Design review of a nanobody against a Copia-like retrotransposable element protein

Target sequence, possibly a single domain of the protein: MPHSKTEVILTGIDNWDDWQKFVASLIDIDIWEAIKPTNRTQVLLRKPRRPQVSDFNANAQTEVNLSASQVNAFRLARDNWKDSSKEYEQQKTNLVKAKSVIICHVDERLGRYLDQDHDLPAGLTVYL

Starting nanobody (VHH) sequence: EVQLVESGGGLVQAGGSLRLSCVASGITISGDTLAWYRQPPGNERDWVATIIRDKTFYADSVKGRFTVSRDNAKNTLYLQMNSLEPEDTATYYCWDLFVDIWGQGTLVTVSS

Predicted complex (target, then binder):
């Protein structure tokens, strides 16, 4: 290996800032921006609900009961749902990777307090 | 907390116009399938309009009179309602189909 990075293992508040910079360098940027303690605006994707025919006409049981405009809306909504589901699954994968990075860089003696009174990224605690 | 909040309803004369807003918080609505529904007094909720990406779809009863749009920077869905008729009287709801979240509604009353 021509180059190695200095790992930072979280041991307490004294190395919190250094630890955050280190783990942020290993985590997908969109994930880190969403889970970091200073996040004010970034939100994580939620699992998208699959569209149903009844969303476009409460009395419709199948597509044949929909008007042309309603059929077009339903079909495009379903395509959009497929695309958004792919994005959600990618985010889910990236969150698992981020969790692994964080857990692997916390001192074992602190690990038993991860979901208690620790200054961890708030969004991450939801996923741990 | 995830919320959708409608506003802009009120009393308007037939032939008039209103612009409804639906502000989202706790989620980003850019890319979601979003819709407007309305519930006339004593009736079921009816689909009004849907926006998906750059495409819009309308119920036949509102085509040419209503325009749905979204401002992703403001995380806001809009419904521009023109040439209002007494039959448009309803509580109007915005809905994010992907997260299955409804707003509380805003009342539109169209007087003859």
């Amino acid at each position: 290996m021509p180059h190695s990075k200095t790992e930072v293992i979280l041991t307490g508040i004294d190395n919190w800032d250094d630890w955050q910079k280190f783990v942020a360098s290993l985590i997908d940027i969109d994930i880190w921006e969403a889970i970091k303690p200073t996040n004010r605006t970034q939100v994580l994707l939620r699992k998208p609900r699959r569209p149903q025919v009844s969303d476009f006409n409460a009395n419709a049981q199948t597509e044949v009961n929909l008007s042309a405009s309603q059929v077009n809306a339903f079909r495009l909504a379903r395509d959009n749902w497929k695309d958004s589901s792919k994005e959600y699954e990618q985010q889910k994968t990236n969150l698992v990777k981020a969790k692994s990075v964080i857990i692997c860089h916390v001192d074992e003696r602190l690990g038993r307090y991860l979901d208690q009174d620790h200054d961890l990224p708030a969004g991450l605690t939801v996923y741990l | 907390e995830v919320q959708l909040v409608e506003s802009g309803g009120g009393l308007v004369q037939a032939g008039g116009s209103l612009r409804l807003s639906c502000v989202a918080s706790g989620i980003t609505i850019s890319g979601d399938t979003l819709a407007w529904y309305r519930q006339p007094p004593g009736n079921e909720r009816d689909w009004v309009a849907t926006i998906i990406r750059d495409k819009t779809f309308y119920a036949d009863s509102v085509k040419g009179r209503f325009t749905v749009s979204r401002d992703n920077a403001k995380n806001t869905l809009y419904l521009q309602m023109n040439s209002l008729e007494p039959e448009d009287t309803a509580t109007y709801y915005c809905w994010d189909l992907f997260v299955d979240i409804w707003g509380q509604g805003t009342l539109v009353t169209v007087s003859s």

The site on the target combines a helical surface, which includes Asp55, Phe56 and residues from Ser69 to Glu87, with a loop carrying Arg46, Pro48 and Arg49. Initially, the binder's CDR1 hydrogen-bonds to target Asn80, CDR2 lies along the helix around Leu76, and CDR3 reaches the loop, while the framework meets Asp55 and Phe56. Numbering is sequential along each chain, with no antibody scheme applied.

Every structure and binding outcome here is computed, not measured. Each design makes replacements in the incumbent, the best binder so far.

1. The first design combines p.Gly31Asn, p.Leu97Ile and p.Phe98Ala. The Gly31 backbone hydrogen-bonds to target Asn80, Leu97 rests on target Pro51 and Asp55, and Phe98 sits among target Pro48, Asn80, Trp81 and Ser84. The replacements make predicted binding far worse, and the binder cannot be placed reliably. Losing the aromatic ring is a plausible cause, though it is not tested alone.

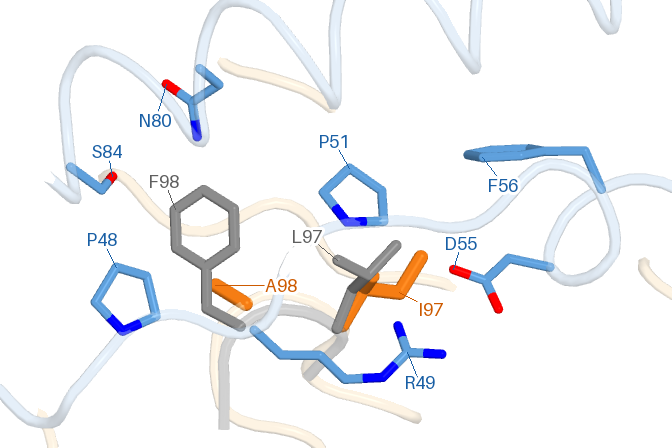
Binder p.Phe98Ala and p.Leu97Ile near target Pro48, Pro51, Asp55 and Asn80, with old side chains gray, new ones orange and target residues blue. Here and below, any dashes link polar atoms that lie close in one sampled model; the description keeps to bonds found in a majority of the models.

2. This design carries p.Ile27Phe, p.Tyr58Val and p.Leu97Pro. Ile27 grazes target Val43 and Arg46, the Tyr58 backbone bonds to target Ser69, and Leu97 meets target Pro51 and Asp55. Against the incumbent, it is predicted to lose heavily. No dependable bound arrangement emerges. Proline may distort CDR3, but either companion could contribute.

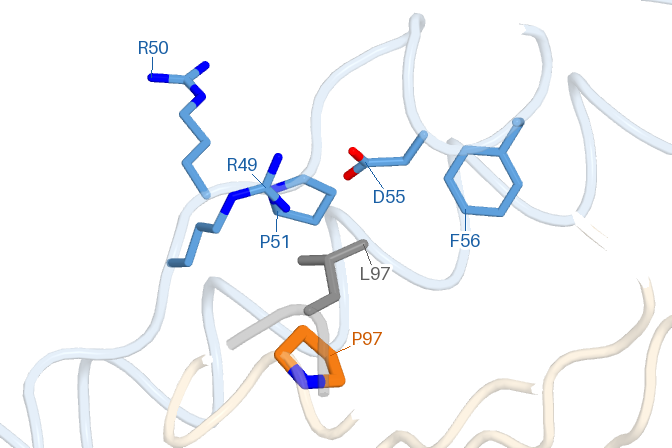
Binder p.Leu97Pro near target Arg49, Pro51, Asp55 and Phe56.

3. The replacement p.Ile52Val shortens a CDR2 side chain lying against target Ala73, Leu76, Ala77 and Asn80. The variant is predicted to bind more strongly and becomes the incumbent. Val52 keeps all those contacts except Ala73, and binder Thr33 gains target Ala77, although binder Arg53 and Val99 each lose an interaction. Removing a carbon may let the neighboring loops settle better against the helix.

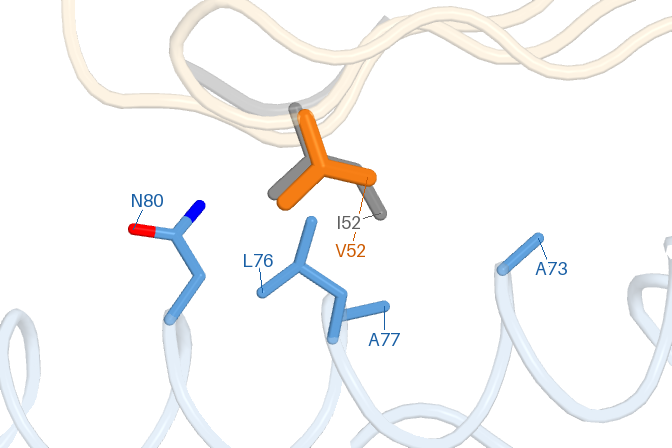
Binder p.Ile52Val near target Ala73, Leu76, Ala77 and Asn80.

4. In CDR3, p.Leu97Ser replaces the leucine touching target Pro51 and Asp55. It makes modelled binding far worse, leaving no trustworthy structure to inspect. A polar hydroxyl may be poorly accommodated in the space that the leucine occupies.

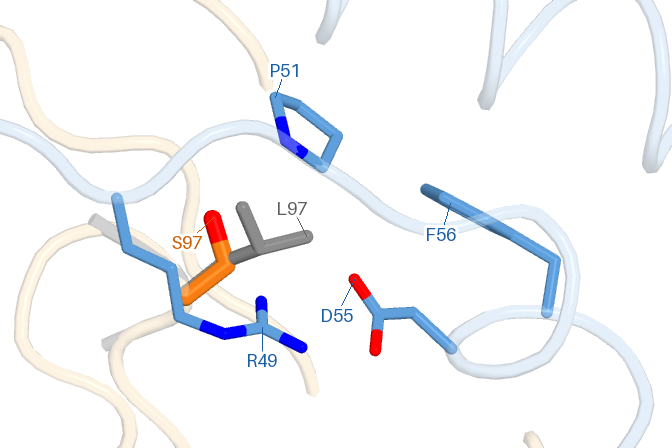
Binder p.Leu97Ser near target Arg49, Pro51, Asp55 and Phe56.

5. In CDR1, p.Gly31Pro alters the residue whose backbone bonds to target Asn80. Against the incumbent, it loses by a wide margin on predicted binding, and its placement is uncertain. Proline restricts the backbone and lacks an amide hydrogen, so it may prevent the loop shape that this bond requires.

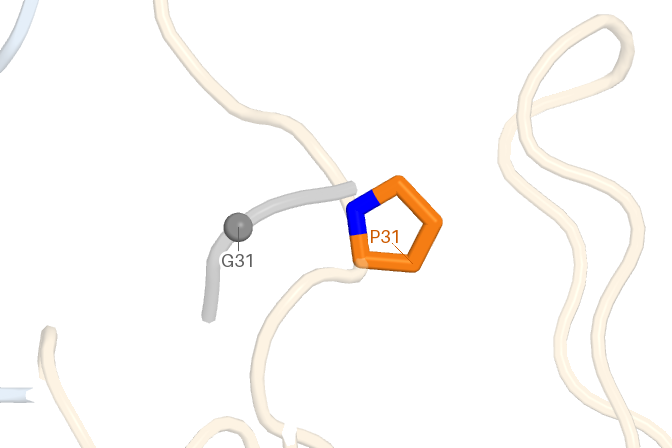
Binder p.Gly31Pro laid onto the incumbent's pose, with no target residue near enough to draw.

6. With p.Phe98His, a more polar ring replaces the one among target Pro48, Asn80, Trp81 and Ser84. The variant is expected to bind about as strongly, so the incumbent stays. His98 keeps Pro48 and the backbone-to-backbone bond with target Arg49, and it hydrogen-bonds to Asn80. That new bond may offset the reduced packing.

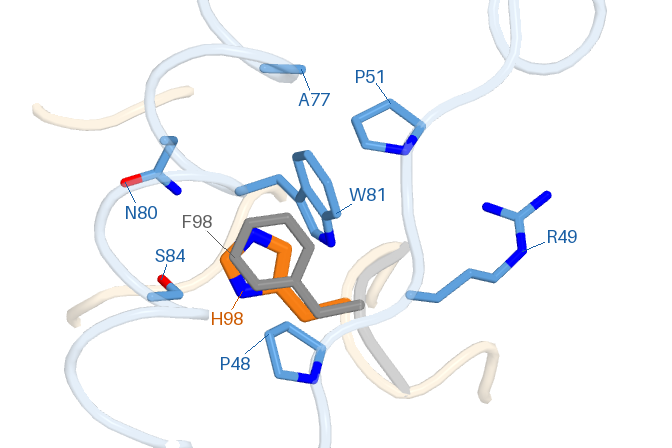
Binder p.Phe98His near target Pro48, Arg49, Asn80 and Trp81.

7. The replacement p.Phe57Val removes a CDR2 ring that covers target Asn72, Ala73 and Leu76. It improves predicted binding and is carried forward. Val57 touches target Ser69, Asn72 and Ala73, and binder Trp47 gains Ser69 and Ala73, while some other CDR2 packing is lost. A compact side chain may give the framework better access to the helix.

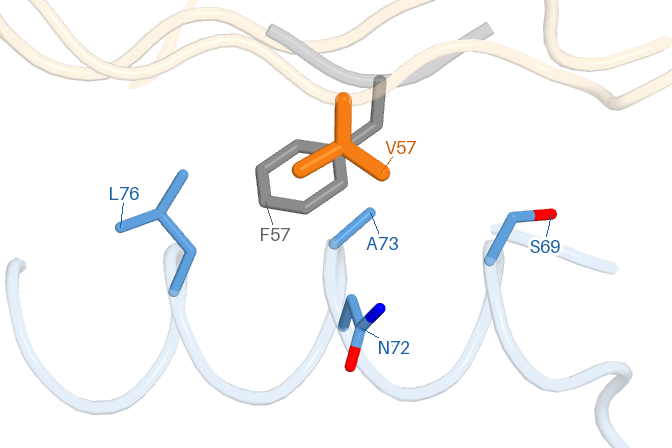
Binder p.Phe57Val near target Ser69, Asn72, Ala73 and Leu76.

8. Here p.Gly31Thr adds a branched side chain where the binder backbone bonds to target Asn80. It is predicted to tie with the incumbent and is not kept. The backbone bond survives, although binder Arg53 loses its own bond to Asn80. Glycine's flexibility appears unnecessary here.

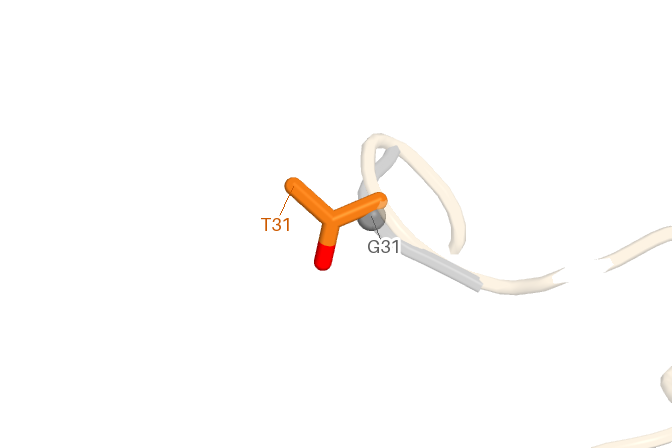
Binder p.Gly31Thr, with no target residue near enough to draw.

9. This design joins p.Thr33Arg, p.Arg53Ile and p.Lys55Tyr. Thr33 and Arg53 both hydrogen-bond to target Asn80, Thr33 also touches target Ala77, and Lys55 leans on target Leu76. The variant is predicted to bind far less strongly, and its contacts cannot be assigned. Replacing both Asn80 partners, or crowding the helix with arginine, could be responsible.

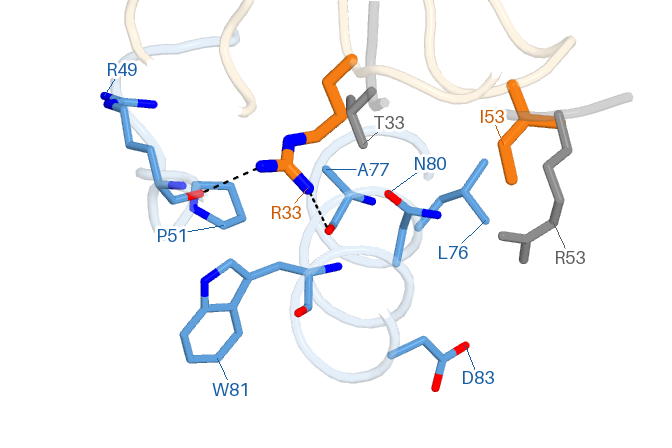
Binder p.Thr33Arg and p.Arg53Ile near target Leu76, Ala77, Asn80 and Asp83.

10. The replacement p.Gly31Ser puts a small polar side chain on the backbone that bonds to target Asn80. It leaves computed binding about the same, and glycine stays. Ser31 makes the same bond, suggesting that the main chain does the work at this position.

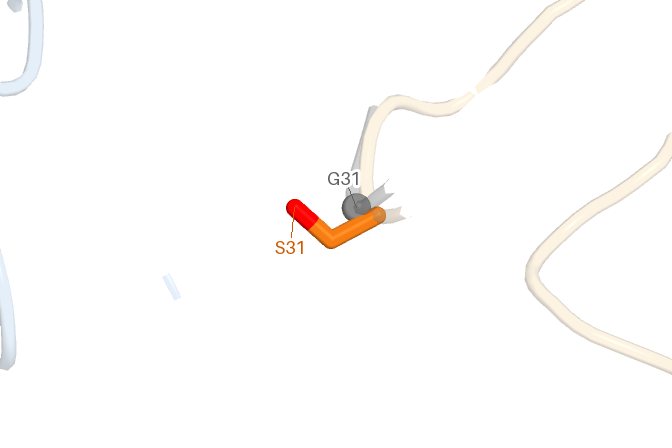
Binder p.Gly31Ser, with no target residue near enough to draw.

11. This design groups p.Tyr58His, p.Phe98Tyr and p.Asp100Glu. Tyr58 now only brushes target Ser69, Phe98 lies between target Pro48 and the helix, and Asp100 forms a salt bridge with target Arg49. The prediction is a tie, so the incumbent stands. His58 remains marginal, Glu100 keeps the bridge, and Tyr98 adds hydrogen bonds to target Asn80, Ser84 and the Trp81 backbone. These may only repay the cost of taking polar groups out of water.

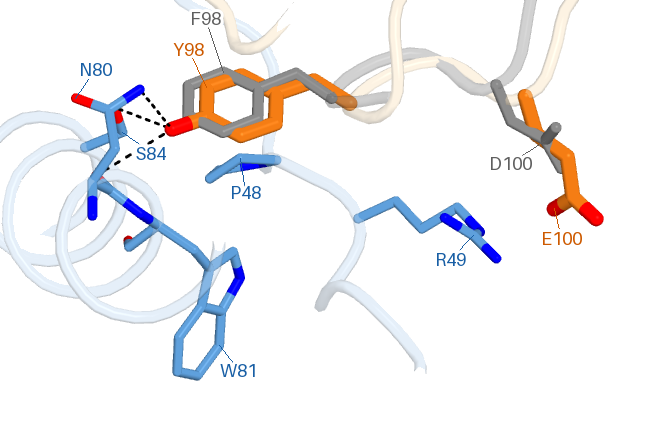
Binder p.Phe98Tyr and p.Asp100Glu near target Pro48, Arg49, Asn80, Trp81 and Ser84.

12. Next come p.Ser30Lys, p.Leu97Gly and p.Asp100Asn. Ser30 has no consistent target contact, Leu97 by now only skims target Arg49, Asp55 and Phe56, and Asp100 pairs with Arg49. The variant is predicted to bind more strongly, and all three replacements are kept. Lys30 finds no steady partner, Gly97 grazes Arg49, and Asn100 rests against it without the salt bridge. Binder Glu44 gains a hydrogen bond to target Asn59, but other contacts disappear. The contacts do not clearly explain the gain, and no single replacement can take the credit.

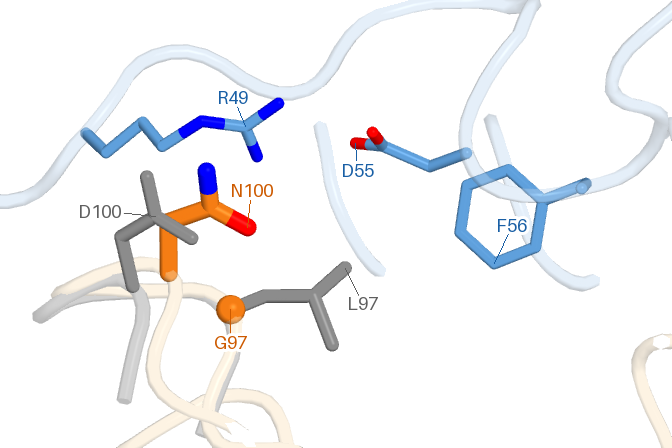
Binder p.Leu97Gly and p.Asp100Asn near target Arg49, Asp55 and Phe56.

13. This design carries p.Thr28Ser, p.Asp32His and p.Lys55Asn. Thr28 lightly touches target Val43 and Arg46, Asp32 forms a salt bridge with Arg46, and Lys55 meets target Leu76. The replacements make little difference to predicted binding and are dropped. Ser28 has no steady contact, His32 loses the bridge and grazes target Asn80, and Asn55 keeps Leu76. The bridge seems dispensable in this combination.

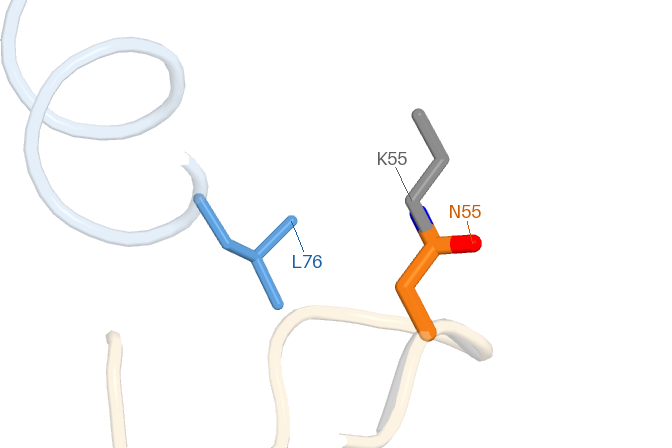
Binder p.Lys55Asn beside target Leu76.

14. Here p.Val57Phe, p.Trp95His and p.Gly97Trp come together. Val57 contacts target Asn72 and Ala73, Trp95 lies against target Asp55, and Gly97 just reaches target Arg49. The design loses to the incumbent on predicted binding. Phe57 regains target Leu76, His95 lacks the Asp55 contact, and Trp97 spreads over target Pro51, Asp55, Phe56 and Ala77. Given design 7, phenylalanine plausibly accounts for part of the loss.

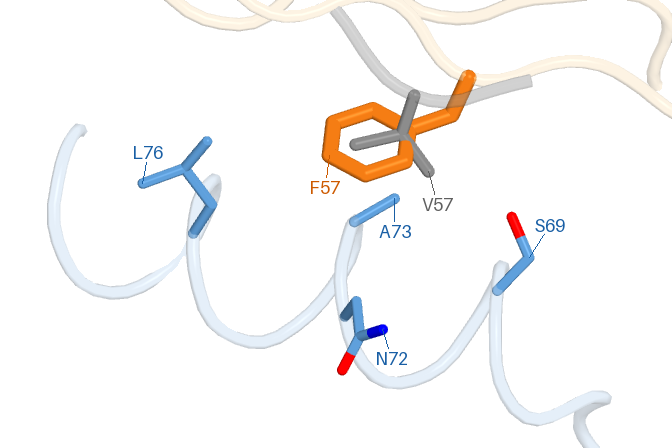
Binder p.Val57Phe near target Ser69, Asn72, Ala73 and Leu76.

15. The replacement p.Val57Lys puts a long, charged side chain where valine meets target Asn72 and Ala73. The variant is expected to bind less strongly. Lys57 keeps both contacts and extends to target Leu76, while binder Glu44 loses target Asn59. Lysine and phenylalanine both reach Leu76 and both trail valine, which suggests that size is the problem.

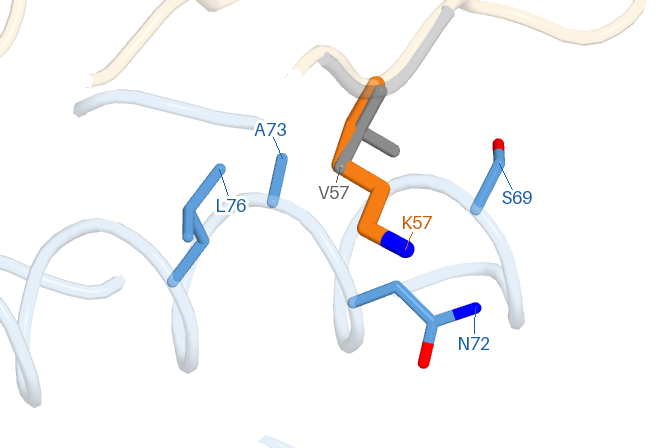
Binder p.Val57Lys near target Ser69, Asn72, Ala73 and Leu76.

16. This design combines p.Gly31Ala, p.Asp32Met and p.Phe98Arg. Gly31 bonds to target Asn80, Asp32 pairs with target Arg46, and Phe98 touches target Pro48, Asn80 and Ser84. The replacements make modelled binding far worse. Ala31 and Met32 only brush Asn80, and Arg98 retains just the backbone bond to target Arg49. Lost ring packing is a likely contributor, although the CDR1 losses cannot be separated from it.

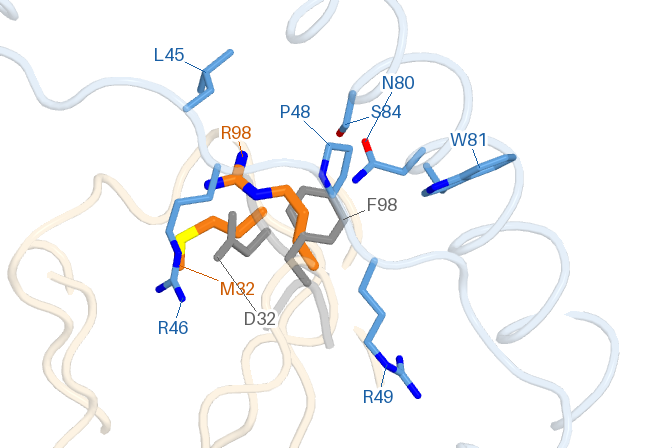
Binder p.Phe98Arg and p.Asp32Met near target Arg46, Pro48, Arg49 and Asn80.

17. With p.Gly97Asp, a carboxylate appears where glycine grazes target Arg49. The design is predicted to lose against the incumbent. Asp97 gains a salt bridge and a backbone hydrogen bond to Arg49, but it also sits close to target Asp55. Repulsion between the two acids may outweigh the new attraction.

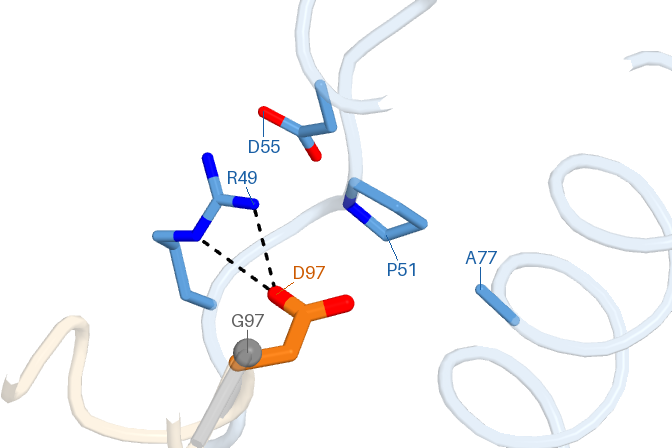
Binder p.Gly97Asp near target Arg49, Pro51, Asp55 and Ala77.

18. The replacement p.Val52Thr swaps a methyl for a hydroxyl beside target Leu76 and Asn80. The variant is predicted to bind about as strongly, and valine stays. Thr52 keeps both contacts, suggesting that shape matters more than polarity here. Binder Arg53 gains hydrogen bonds to target Asn80 and Ser84 and a salt bridge to Glu87, without evident benefit.

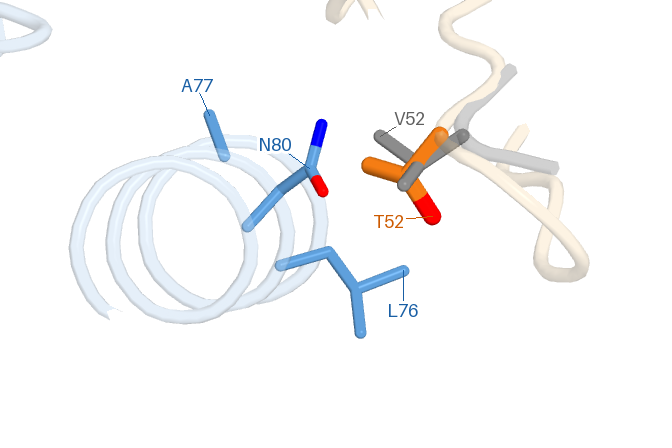
Binder p.Val52Thr near target Leu76, Ala77 and Asn80.

The best overall is design 12, which carries p.Ser30Lys, p.Ile52Val, p.Phe57Val, p.Leu97Gly and p.Asp100Asn. Its interface is modelled with confidence, and its predicted binding is far better than that of the starting nanobody.

Final sequence: EVQLVESGGGLVQAGGSLRLSCVASGITIKGDTLAWYRQPPGNERDWVATIVRDKTVYADSVKGRFTVSRDNAKNTLYLQMNSLEPEDTATYYCWDGFVNIWGQGTLVTVSS

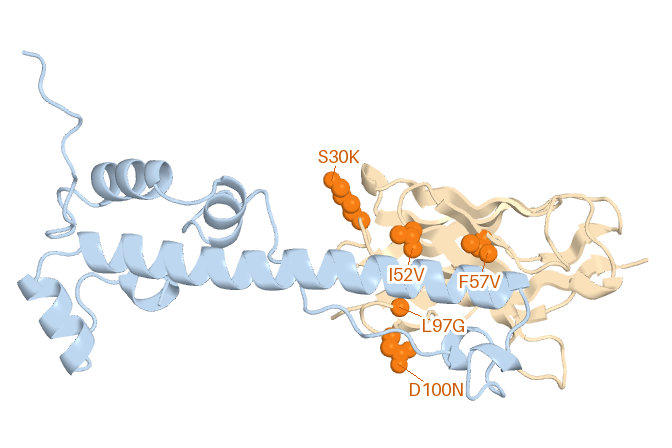
The whole final complex, with the target pale blue, the binder pale orange and side chains that differ from the start as orange spheres.

The predictions favor a binder that engages target Asn80 from several sides, through the backbone at binder position 31, a hydrogen bond from Thr33 and a ring at 98. Glycine, serine and threonine all serve at 31, whereas proline does not. At 98, which also meets target Pro48 and Arg49, histidine matches phenylalanine, as does tyrosine in combination. Alanine and arginine there appear only in combined designs with large predicted losses.

Along the target helix, the predictions favor compact, branched side chains: valine or threonine at binder position 52, and valine over phenylalanine or lysine at 57. The binder's framework residues Tyr37 and Trp47 meet target Asp55 and Phe56, although neither is varied.

Binder position 97 needs care. Glycine is part of the best design but is never tested alone, while serine and aspartate each weaken predicted binding. Added hydrogen bonds and salt bridges bring no dependable gain on this surface, so the predictions favor attending to fit first and keeping acidic side chains away from target Asp55.